Engineer: The surface this antibody Fv covers includes a basic N-terminal loop, a helix face and a strand running into another loop. The target is a Mut7-C RNAse domain-containing protein from Roseivirga.

Target: MRCSSGKIQYDSQQLAEDALIDQHIYKGFAEHQGPQNVYECRDCGYWHMTSKNAERLPRLQEMIDSGEMRKKQQASQWERRF

Starting Fv: VH: DVQLQESGPGLVKPSQSLSLTCSVTGYSIDGDFYWSWIRQFPGNKLEWMGYIYDDEVLGFNPSLKSRFSITRDTSKNQFFLKLNSVTTEDTATYYCTRMADFLDPADFWGQGTSVTVSS VL: DIQLTQTTSSLSASLGDRVTISCRASQDIFAYLNWYQQKPDGTVKLLIYYTNILESGVPSRFTASGSGRDYSLAISNLEQEDIATYFCQQYLGGLITFGGGTKLEIK

Computed backbone of the complex, before any changes:
């Protein structure tokens, strides 16, 4: 289901965060590309992703800092687009 | 309501550059969505070209590689396609689109603009 | 890259019929599949995203399903306005590709 804002609705913070991490893995985003965090929407009450949040999701930052994100991206063969 | 409209020349000569404009109303292109170009060849085959977010091209079809660029002008609420060194194989209808969260669905499409590459 | 095959390029049916349009991926795409409708005048709209989620404003007679490599779009109670070409589209791993389309005609 989509919010009136046009954003996809996630039932929980964990589901939105899991989806965000999966996007980075499968799409092969560089550190500053793609969605950076999640938030609870005051209009619809569900969770959305955003690329406009100044603060990066701590879980994403930890995966980037440890090199785990790069390893998972390479394993999925989706690190970059042709 | 969000609306997209393509504009640009309908005829381009081989070896020249194709330049198209997408004018957007009803939503700021500086918003939290991605903007993309898709083309449809004679025979109906659709080909995604690439998308842009915050002046950075985040993805593109590798077949277009160094020939393709997308830029934007947030003050006019427009984004642009440039395709260099065109050949008759670039003859197509060009669509601009908005990409929703996850870059999965193109939820709004322009009307499409026909471009012929011919001498 | 991931190829999508719509083996039926053209389909004829009568008003009120139910039709099913198939889309097969060259590999598992984990439900990352959308459906679009292109009217004869060239206008395109999103019908269904993420395999089976109906876009706002799309009639409930449109349904879709699938998993793994095999996906389908079904249209029940066909109406004249359903004359269009239907495209599947996948977005696993950042490279977007489309099926070849299935043109629906009403006889």
């Amino acid at each position: 289901m989509r919010c009136s804002s046009g954003k996809i609705q996630y039932d929980s913070q964990q589901l939105a965060e899991d989806a965000l991490i999966d996007q980075h893995i499968y799409k092969g985003f560089a550190e500053h590309q793609g969605p950076q965090n999640v938030y609870e929407c005051r209009d619809c009450g569900y969770w959305h992703m955003t690329s406009k949040n100044a603060e990066r999701l701590p879980r994403l930052q930890e995966m980037i800092d440890s090199g785990e994100m790069r390893k998972k991206q390479q394993a999925s063969q989706w690190e970059r687009r042709f | 309501d969000v609306q997209l409209q393509e504009s640009g020349p309908g005829l381009v000569k081989p070896s020249q550059s194709l330049s198209l404009t997408c004018s957007v109303t009803g939503y700021s292109i500086d918003g939290d969505f991605y903007w993309s170009w898709i083309r449809q060849f004679p025979g109906n085959k659709l080909e995604w070209m690439g998308y842009i977010y915050d002046d950075e091209v985040l993805g593109f079809n590798p077949s277009l590689k160094s020939r393709f660029s997308i830029t934007r002008d947030t003050s006019k609420n427009q984004f642009f396609l440039k395709l260099n060194s065109v050949t008759t194989e670039d003859t197509a209808t060009y669509y601009c689109t908005r990409m929703a969260d996850f870059l999965d669905p193109a939820d709004f499409w322009g009307q499409g603009t026909s471009v012929t590459v011919s001498s | 890259d991931i190829q999508l095959t719509q083996t039926t390029s053209s389909l004829s049916a009568s008003l009120g019929d139910r039709v099913t349009i198939s889309c097969r991926a060259s590999q598992d795409i984990f439900a990352y599949l959308n459906w679009y409708q292109q009217k004869p005048d060239g206008t395109v709209k999103l019908l269904i995203y993420y395999t089976n989620i109906l876009e706002s404003g799309v009639p409930s007679r449109f349904t879709a399903s699938g998993s793994g490599r095999d996906y389908s779009l079904a249209i029940s109670n066909l109406e004249q306005e359903d004359i269009a070409t239907y495209f599947c589209q996948q977005y696993l791993g950042g490279l977007i590709t489309f099926g070849g389309g299935t043109k629906l005609e009403i006889k």

Analyst: All structures and binding effects here come from prediction, not laboratory measurement. H: and L: mark the binder's heavy and light chains, numbered sequentially along each, and target residues have no prefix. Each variant is compared with the parent sequence, the best so far, and its edits are kept only if it does better.

Engineer: Summarise what H:p.Phe33Leu with L:p.Tyr91Asp does to binding.

Analyst: Predicted binding is enhanced, and both edits are kept. In CDR-L3, L:Asp91 forms a salt bridge with Lys27, which the tyrosine only rested against. In CDR-H1, H:Leu33 still lies against Gly6 and Lys7. The charge pair is a plausible cause, though neither edit is isolated.

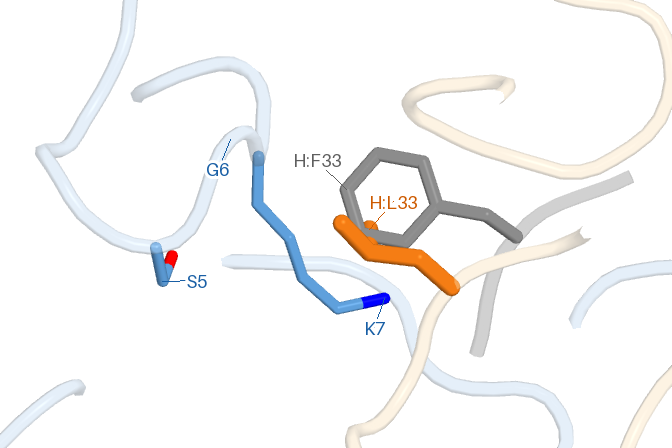
H:p.Phe33Leu near Ser5, Gly6 and Lys7, with the old side chain gray, the new one orange and target residues blue. These views use one predicted model apiece and draw its polar contacts as dashes; some don't hold up in repeat predictions, and the text doesn't count them.

Engineer: True or false: H:p.Ala100Thr with L:p.Tyr49Glu binds less tightly than the parent sequence.

Analyst: True, far less tightly, as modelled. Framework residue L:Glu49 pairs with Arg2 but gives up the tyrosine's packing against Arg2 and Ile8. In CDR-H3, H:Thr100 presses closer to Arg2, while H:Asp101 loses its salt bridge to Lys7.

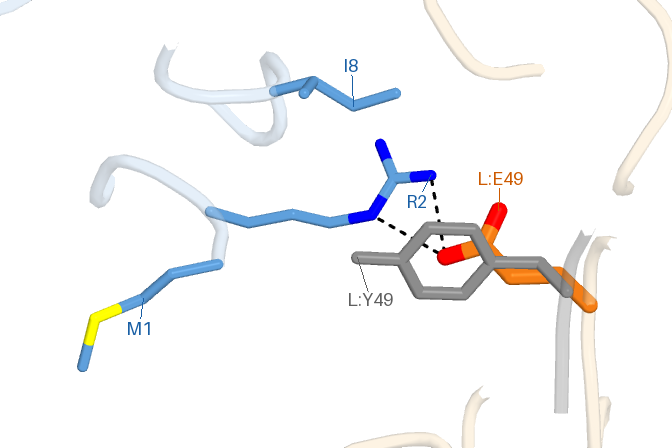
L:p.Tyr49Glu beside Met1, Arg2 and Ile8.

Engineer: Is combining H:p.Tyr53Lys, H:p.Leu103Gln, L:p.Leu92Asn and L:p.Gly93Ser an improvement?

Analyst: No, a large predicted step backward. In the parent sequence, H:Tyr53 meets Ser51 and Lys52, H:Leu103 meets Phe29, L:Leu92 meets Arg80, and L:Gly93 bonds to the Lys27 backbone. The variant cannot be placed reliably, so its contacts are unknown.

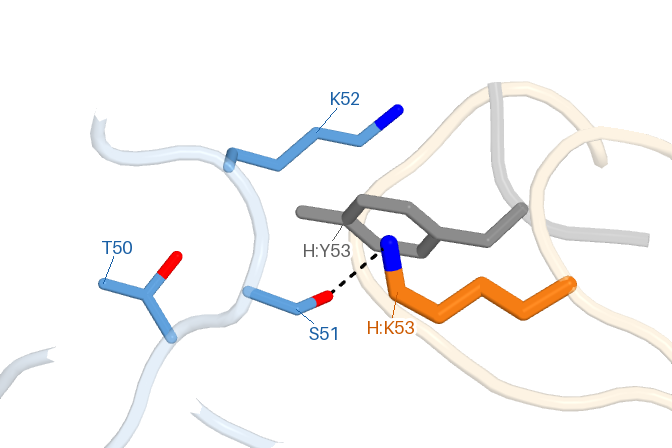
H:p.Tyr53Lys near Thr50, Ser51 and Lys52.

Engineer: Evaluate H:p.Leu58Lys with L:p.Ile53Thr: better, worse or equivalent?

Analyst: A better binder by prediction, so both carry forward. In CDR-H2, H:Lys58 loses the leucine's faint contact with Gln33, and in CDR-L2, L:Thr53 now grazes Met1. These marginal changes don't explain the gain.

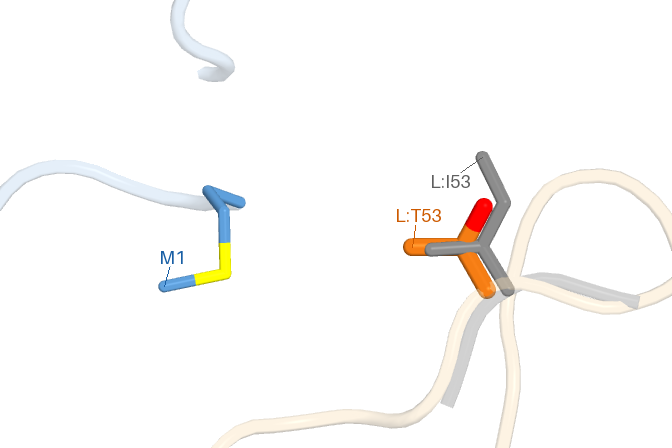
L:p.Ile53Thr beside Met1.

Engineer: Are H:p.Tyr34Thr, H:p.Tyr53Asp, H:p.Asp104Glu and L:p.Leu92Phe together likely to hurt the interaction?

Analyst: Yes, the expected damage is large. Both tyrosines' packing and hydrogen bonds around Ser51 and Lys52 vanish. H:Glu104 trades the Lys27 salt bridge for a hydrogen bond to Gln23. L:Phe92 adds contact with Tyr26, apparently too little to compensate.

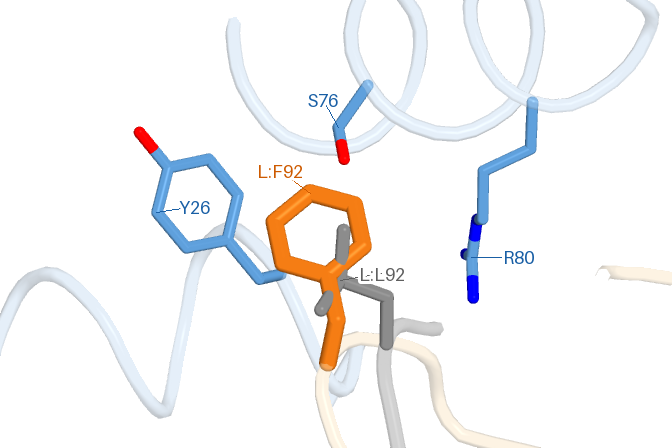
L:p.Leu92Phe near Tyr26 and Arg80, with the old binder laid onto the new pose.

Engineer: Summarise the effect of H:p.Tyr53Lys with L:p.Ile96Leu.

Analyst: Greatly reduced predicted binding. H:Lys53 still reaches Ser51 but loses the hydrogen bond to the Lys52 backbone, and H:Tyr34 stops packing against Ser51. Neither residue at L:96 holds the target. Loosening this patch may be costly in this parent sequence, but the edits aren't separated.

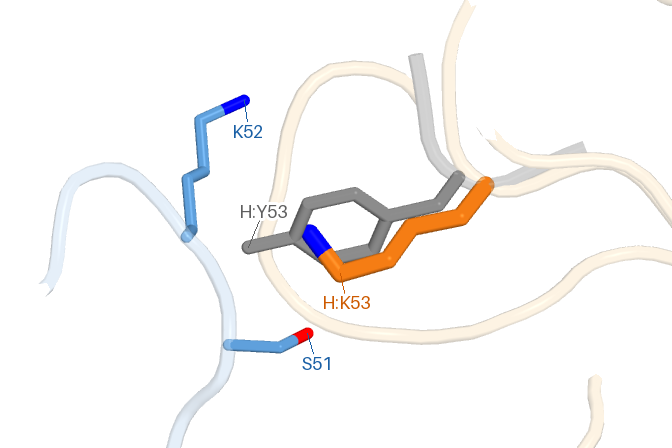
H:p.Tyr53Lys beside Ser51 and Lys52.

Engineer: True or false: L:p.Asp91Arg with L:p.Leu92Val binds less tightly.

Analyst: True, computed binding is far weaker. L:Arg91 reaches Phe29 and the Lys27 backbone, but replaces a salt bridge with a like charge beside that lysine, which is probably unfavorable. The shorter L:Val92 loses Arg80.

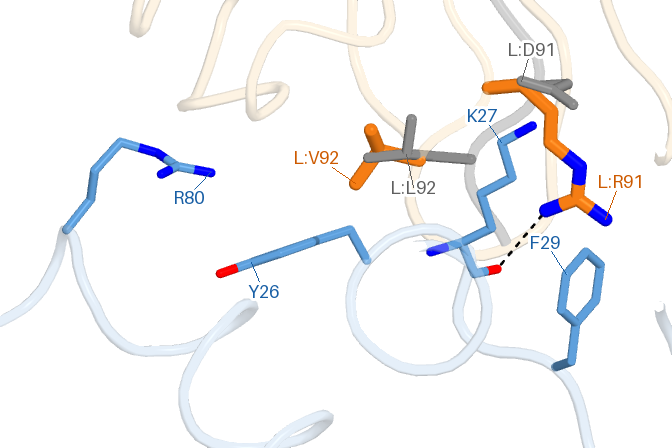
L:p.Asp91Arg and L:p.Leu92Val among Tyr26, Lys27, Phe29 and Arg80.

Engineer: Do H:p.Tyr53Phe, H:p.Asp107Pro, L:p.Tyr49Val and L:p.Leu92Trp improve on the parent sequence?

Analyst: No, they are predicted to be a major setback. They remove the H:Asp107 charge and the L:Tyr49 ring, both of which engage Arg2, and alter residues facing Ser51 and Arg80. No dependable complex emerges to show which matters.

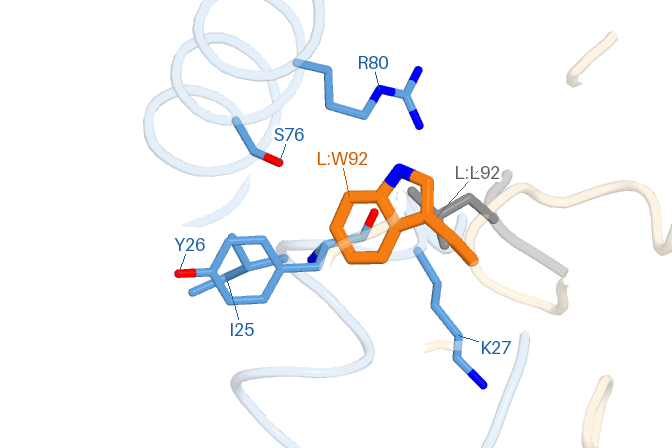
L:p.Leu92Trp near Tyr26 and Arg80, with the variant laid onto the earlier pose.

Engineer: Evaluate L:p.Tyr32Arg with L:p.Leu92Gly.

Analyst: A worse binder, as modelled. In CDR-L1, L:Tyr32 lies along Gln23, Tyr26 and Lys27, whereas arginine only skims Tyr10 and Gln23. L:Gly92 loses Arg80, and the bridge from H:Asp104 to Lys27 breaks. This helix face seems to suit a broad ring.

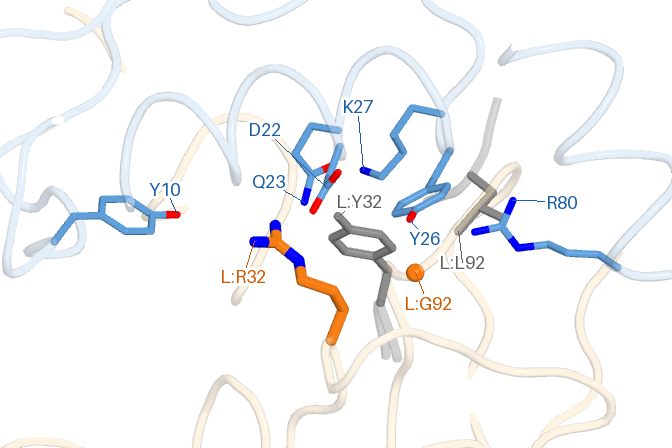
L:p.Tyr32Arg and L:p.Leu92Gly near Gln23, Tyr26, Lys27 and Arg80.

Engineer: Would H:p.Asp32Tyr, H:p.Arg98His, H:p.Ala100Thr and L:p.Leu92Ala hurt binding?

Analyst: Yes, severely, in the prediction. H:Asp32 pairs with Lys7 and hydrogen-bonds to Thr50, and tyrosine lacks its charge. The other edits alter residues near Arg2 and shorten the one against Arg80. The variant's placement is too uncertain to assign blame.

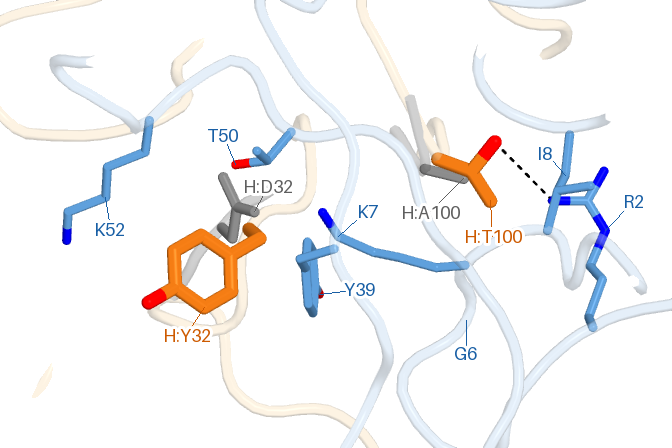
H:p.Asp32Tyr and H:p.Ala100Thr near Arg2, Lys7, Thr50 and Lys52.

Engineer: Summarise the consequence of H:p.Asp32His with H:p.Tyr34His.

Analyst: Sharply reduced computed binding. H:His32 stays against Lys7 and Lys52 but loses the Lys7 salt bridge and the Thr50 hydrogen bond. H:His34 hardly reaches Ser51, to which the tyrosine bonded. Mostly neutral histidine seems a poor substitute for the acid's charge or the tyrosine's reach.

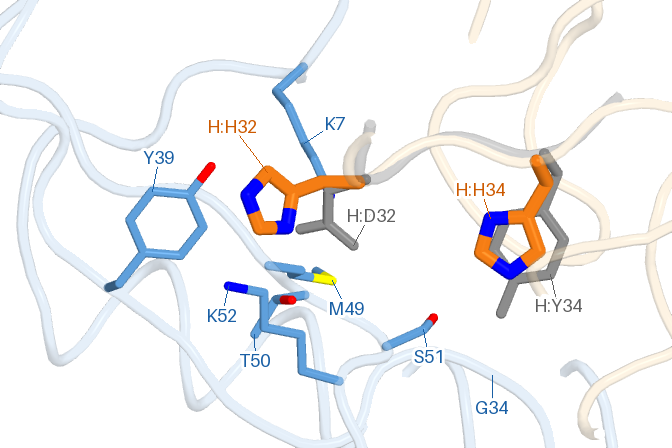
H:p.Asp32His and H:p.Tyr34His near Lys7, Thr50, Ser51 and Lys52.

Engineer: True or false: H:p.Tyr34Pro with H:p.Ala100Gln binds less tightly.

Analyst: True, by a wide predicted margin. H:Gln100 reaches further than alanine, bonding to the Gly6 and Ile8 backbones, but H:Pro34 abandons Ser51. Proline might also distort its own loop.

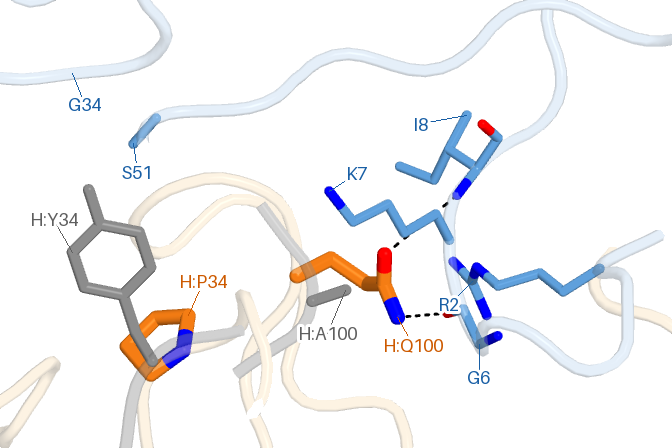
H:p.Ala100Gln and H:p.Tyr34Pro near Gly6, Ile8 and Ser51.

Engineer: Is H:p.Arg98Tyr with H:p.Asp104Tyr an improvement?

Analyst: No, a modelled step backward. H:Tyr98 removes a like charge near Arg2, while H:Tyr104 exchanges the Lys27 salt bridge for contact with Ile8. CDR-H1 also loses hydrogen bonds to Ser5 and Lys7, and together the losses may outweigh the relief.

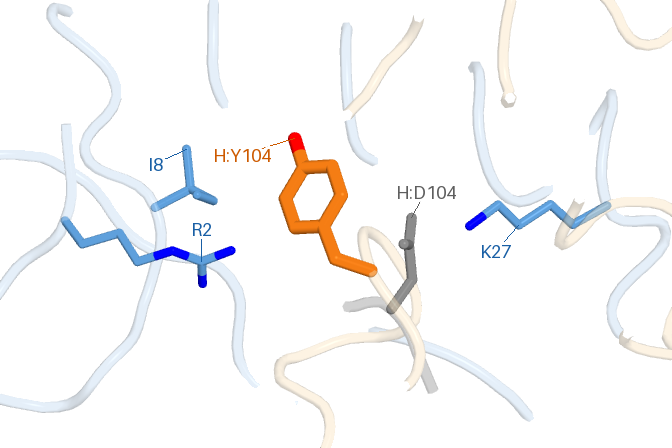
H:p.Asp104Tyr with Arg2, Ile8 and Lys27.

Engineer: Evaluate H:p.Ala100Thr, H:p.Asp104Gln, H:p.Asp107Tyr and L:p.Phe30Asp together.

Analyst: A far worse binder by prediction. The salt bridges from H:Asp104 to Lys27 and H:Asp107 to Arg2 disappear, as does the packing of L:Phe30 against Tyr26 and Arg80. H:Thr100 makes only glancing contact, and the binder shifts on the target.

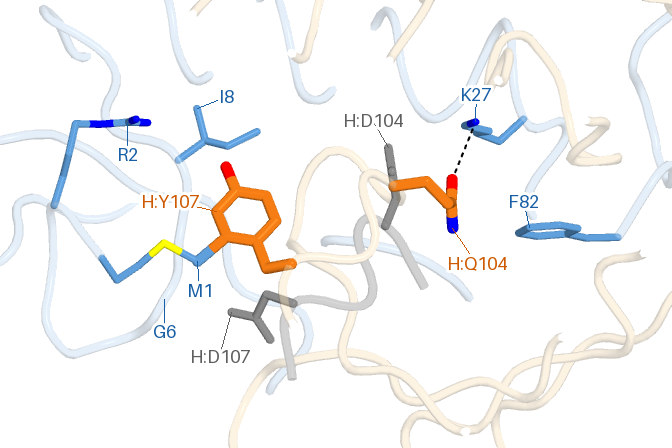
H:p.Asp107Tyr and H:p.Asp104Gln near Arg2, Gly6 and Lys27.

Engineer: Are H:p.Tyr53Lys, H:p.Ala100Gln, H:p.Asp101Tyr and H:p.Pro105Phe likely to hurt?

Analyst: No, they are expected to help, and all four are kept. H:Gln100 bonds to the Gly6 backbone and rests on Ile8, as does H:Phe105, where proline made no lasting contact. H:Tyr101 only brushes Ser51, and H:Lys53 lets go of the target. Covering hydrophobic Ile8 may be the benefit. The H:53 and H:100 edits also appear in losing variants, so context seems to matter.

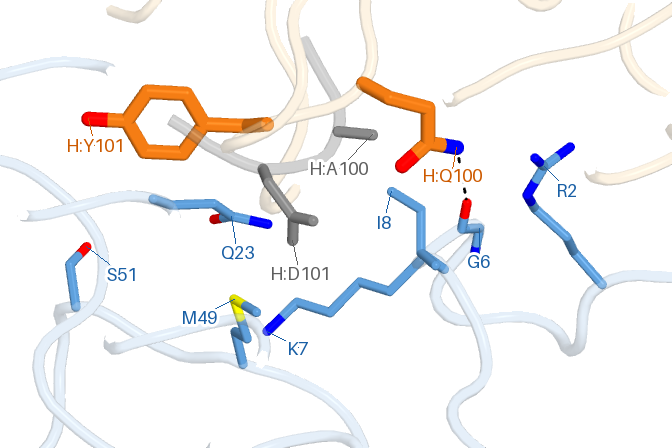
H:p.Ala100Gln and H:p.Asp101Tyr near Gly6, Ile8 and Ser51.

Engineer: Summarise the effect of H:p.Leu33Phe, H:p.Phe102Arg, L:p.Phe30Pro and L:p.Tyr49Trp.

Analyst: Much reduced predicted binding. H:Phe102 nestles against Gly34, Pro35, Met49, Thr50 and Ser51, an uncharged patch that arginine vacates. L:Pro30 loses Tyr26. Added packing by H:Phe33 at Lys7 and L:Trp49 at the N-terminus apparently cannot compensate.

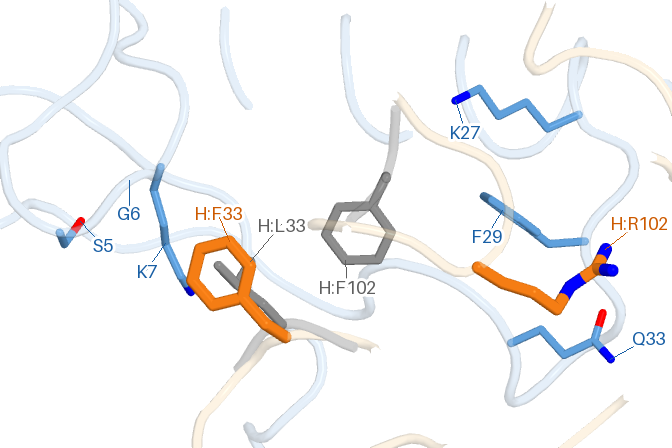
H:p.Phe102Arg and H:p.Leu33Phe near Lys7, Lys27 and Phe29, with the old binder laid onto the new pose.

Engineer: True or false: H:p.Tyr101Asp with H:p.Asp104Leu binds less tightly.

Analyst: False; modelled binding is roughly equal, so the parent sequence stays. H:Tyr101 has little contact to lose. H:Leu104 gives up the Lys27 salt bridge, but L:Asp91 regains its own, possibly standing in.

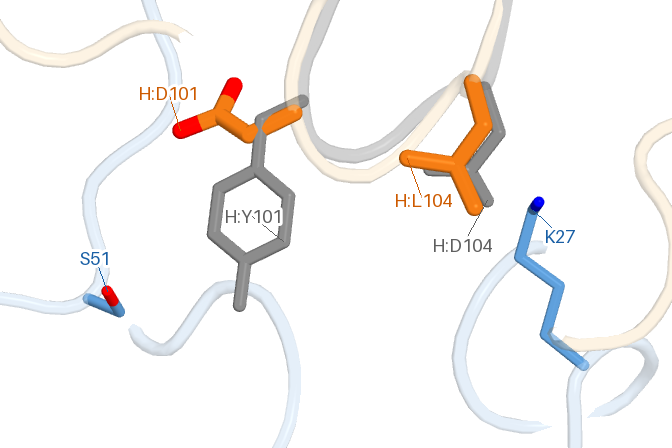
H:p.Asp104Leu and H:p.Tyr101Asp with Lys27 and Ser51.

Engineer: Is H:p.Tyr27Ile with H:p.Phe102Leu an improvement?

Analyst: No, a large computed step backward. In CDR-H1, H:Ile27 loses the hydrogen bond to the Ser5 backbone. H:Leu102 keeps Pro35 and Met49 but no longer covers Gly34, Thr50 or Ser51. An aliphatic side chain seems insufficient at one or both sites.

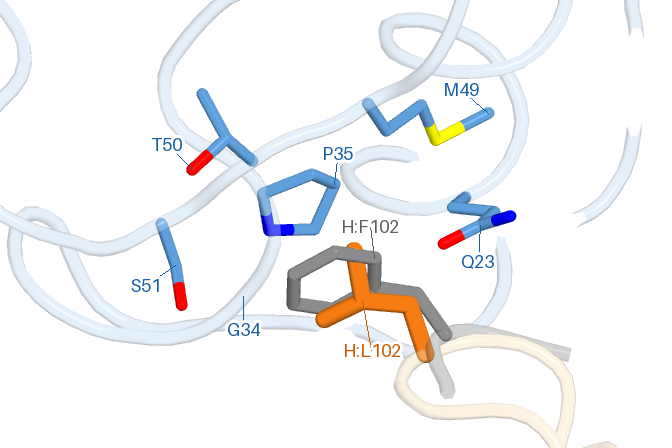
H:p.Phe102Leu among Gly34, Pro35, Met49, Thr50 and Ser51.

Engineer: Which design is best overall?

Analyst: The one carrying H:p.Phe33Leu, H:p.Tyr53Lys, H:p.Leu58Lys, H:p.Ala100Gln, H:p.Asp101Tyr, H:p.Pro105Phe, L:p.Ile53Thr and L:p.Tyr91Asp. It is predicted to bind far better than the start, with a confidently modelled interface.

Final Fv: VH: DVQLQESGPGLVKPSQSLSLTCSVTGYSIDGDLYWSWIRQFPGNKLEWMGYIKDDEVKGFNPSLKSRFSITRDTSKNQFFLKLNSVTTEDTATYYCTRMQYFLDFADFWGQGTSVTVSS VL: DIQLTQTTSSLSASLGDRVTISCRASQDIFAYLNWYQQKPDGTVKLLIYYTNTLESGVPSRFTASGSGRDYSLAISNLEQEDIATYFCQQDLGGLITFGGGTKLEIK

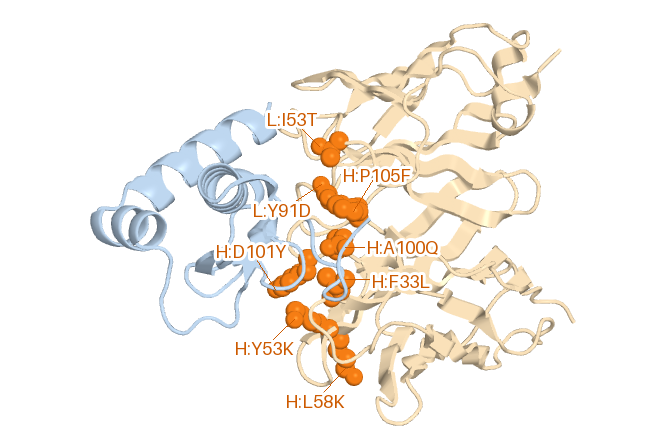
The final complex, with the target pale blue, the binder pale orange and side chains that differ from the start as orange spheres.

Engineer: What does this target want from a binder?

Analyst: The predictions favor acids facing its basic residues: H:Asp32 at Lys7 and Lys52, H:Asp107 and L:Glu55 at Arg2, and H:Asp104 or L:Asp91 at Lys27. They also favor aromatic rings, with H:Phe102 on the patch around Pro35 and Met49, H:Tyr27 at Ser5, and L:Phe30 and L:Tyr32 along the Tyr26 helix. H:Gln100 and H:Phe105 cover Ile8, and L:Leu92 lies against Tyr26 and Arg80.

They disfavor variants that put a positive charge at L:91, neutralize H:Asp32, or replace H:Tyr34, H:Phe102 or L:Leu92. Because the edits come in groups, each preference is an inference, but overall the predictions favor adding contacts while keeping the existing packing and a charged partner for each of these basic residues.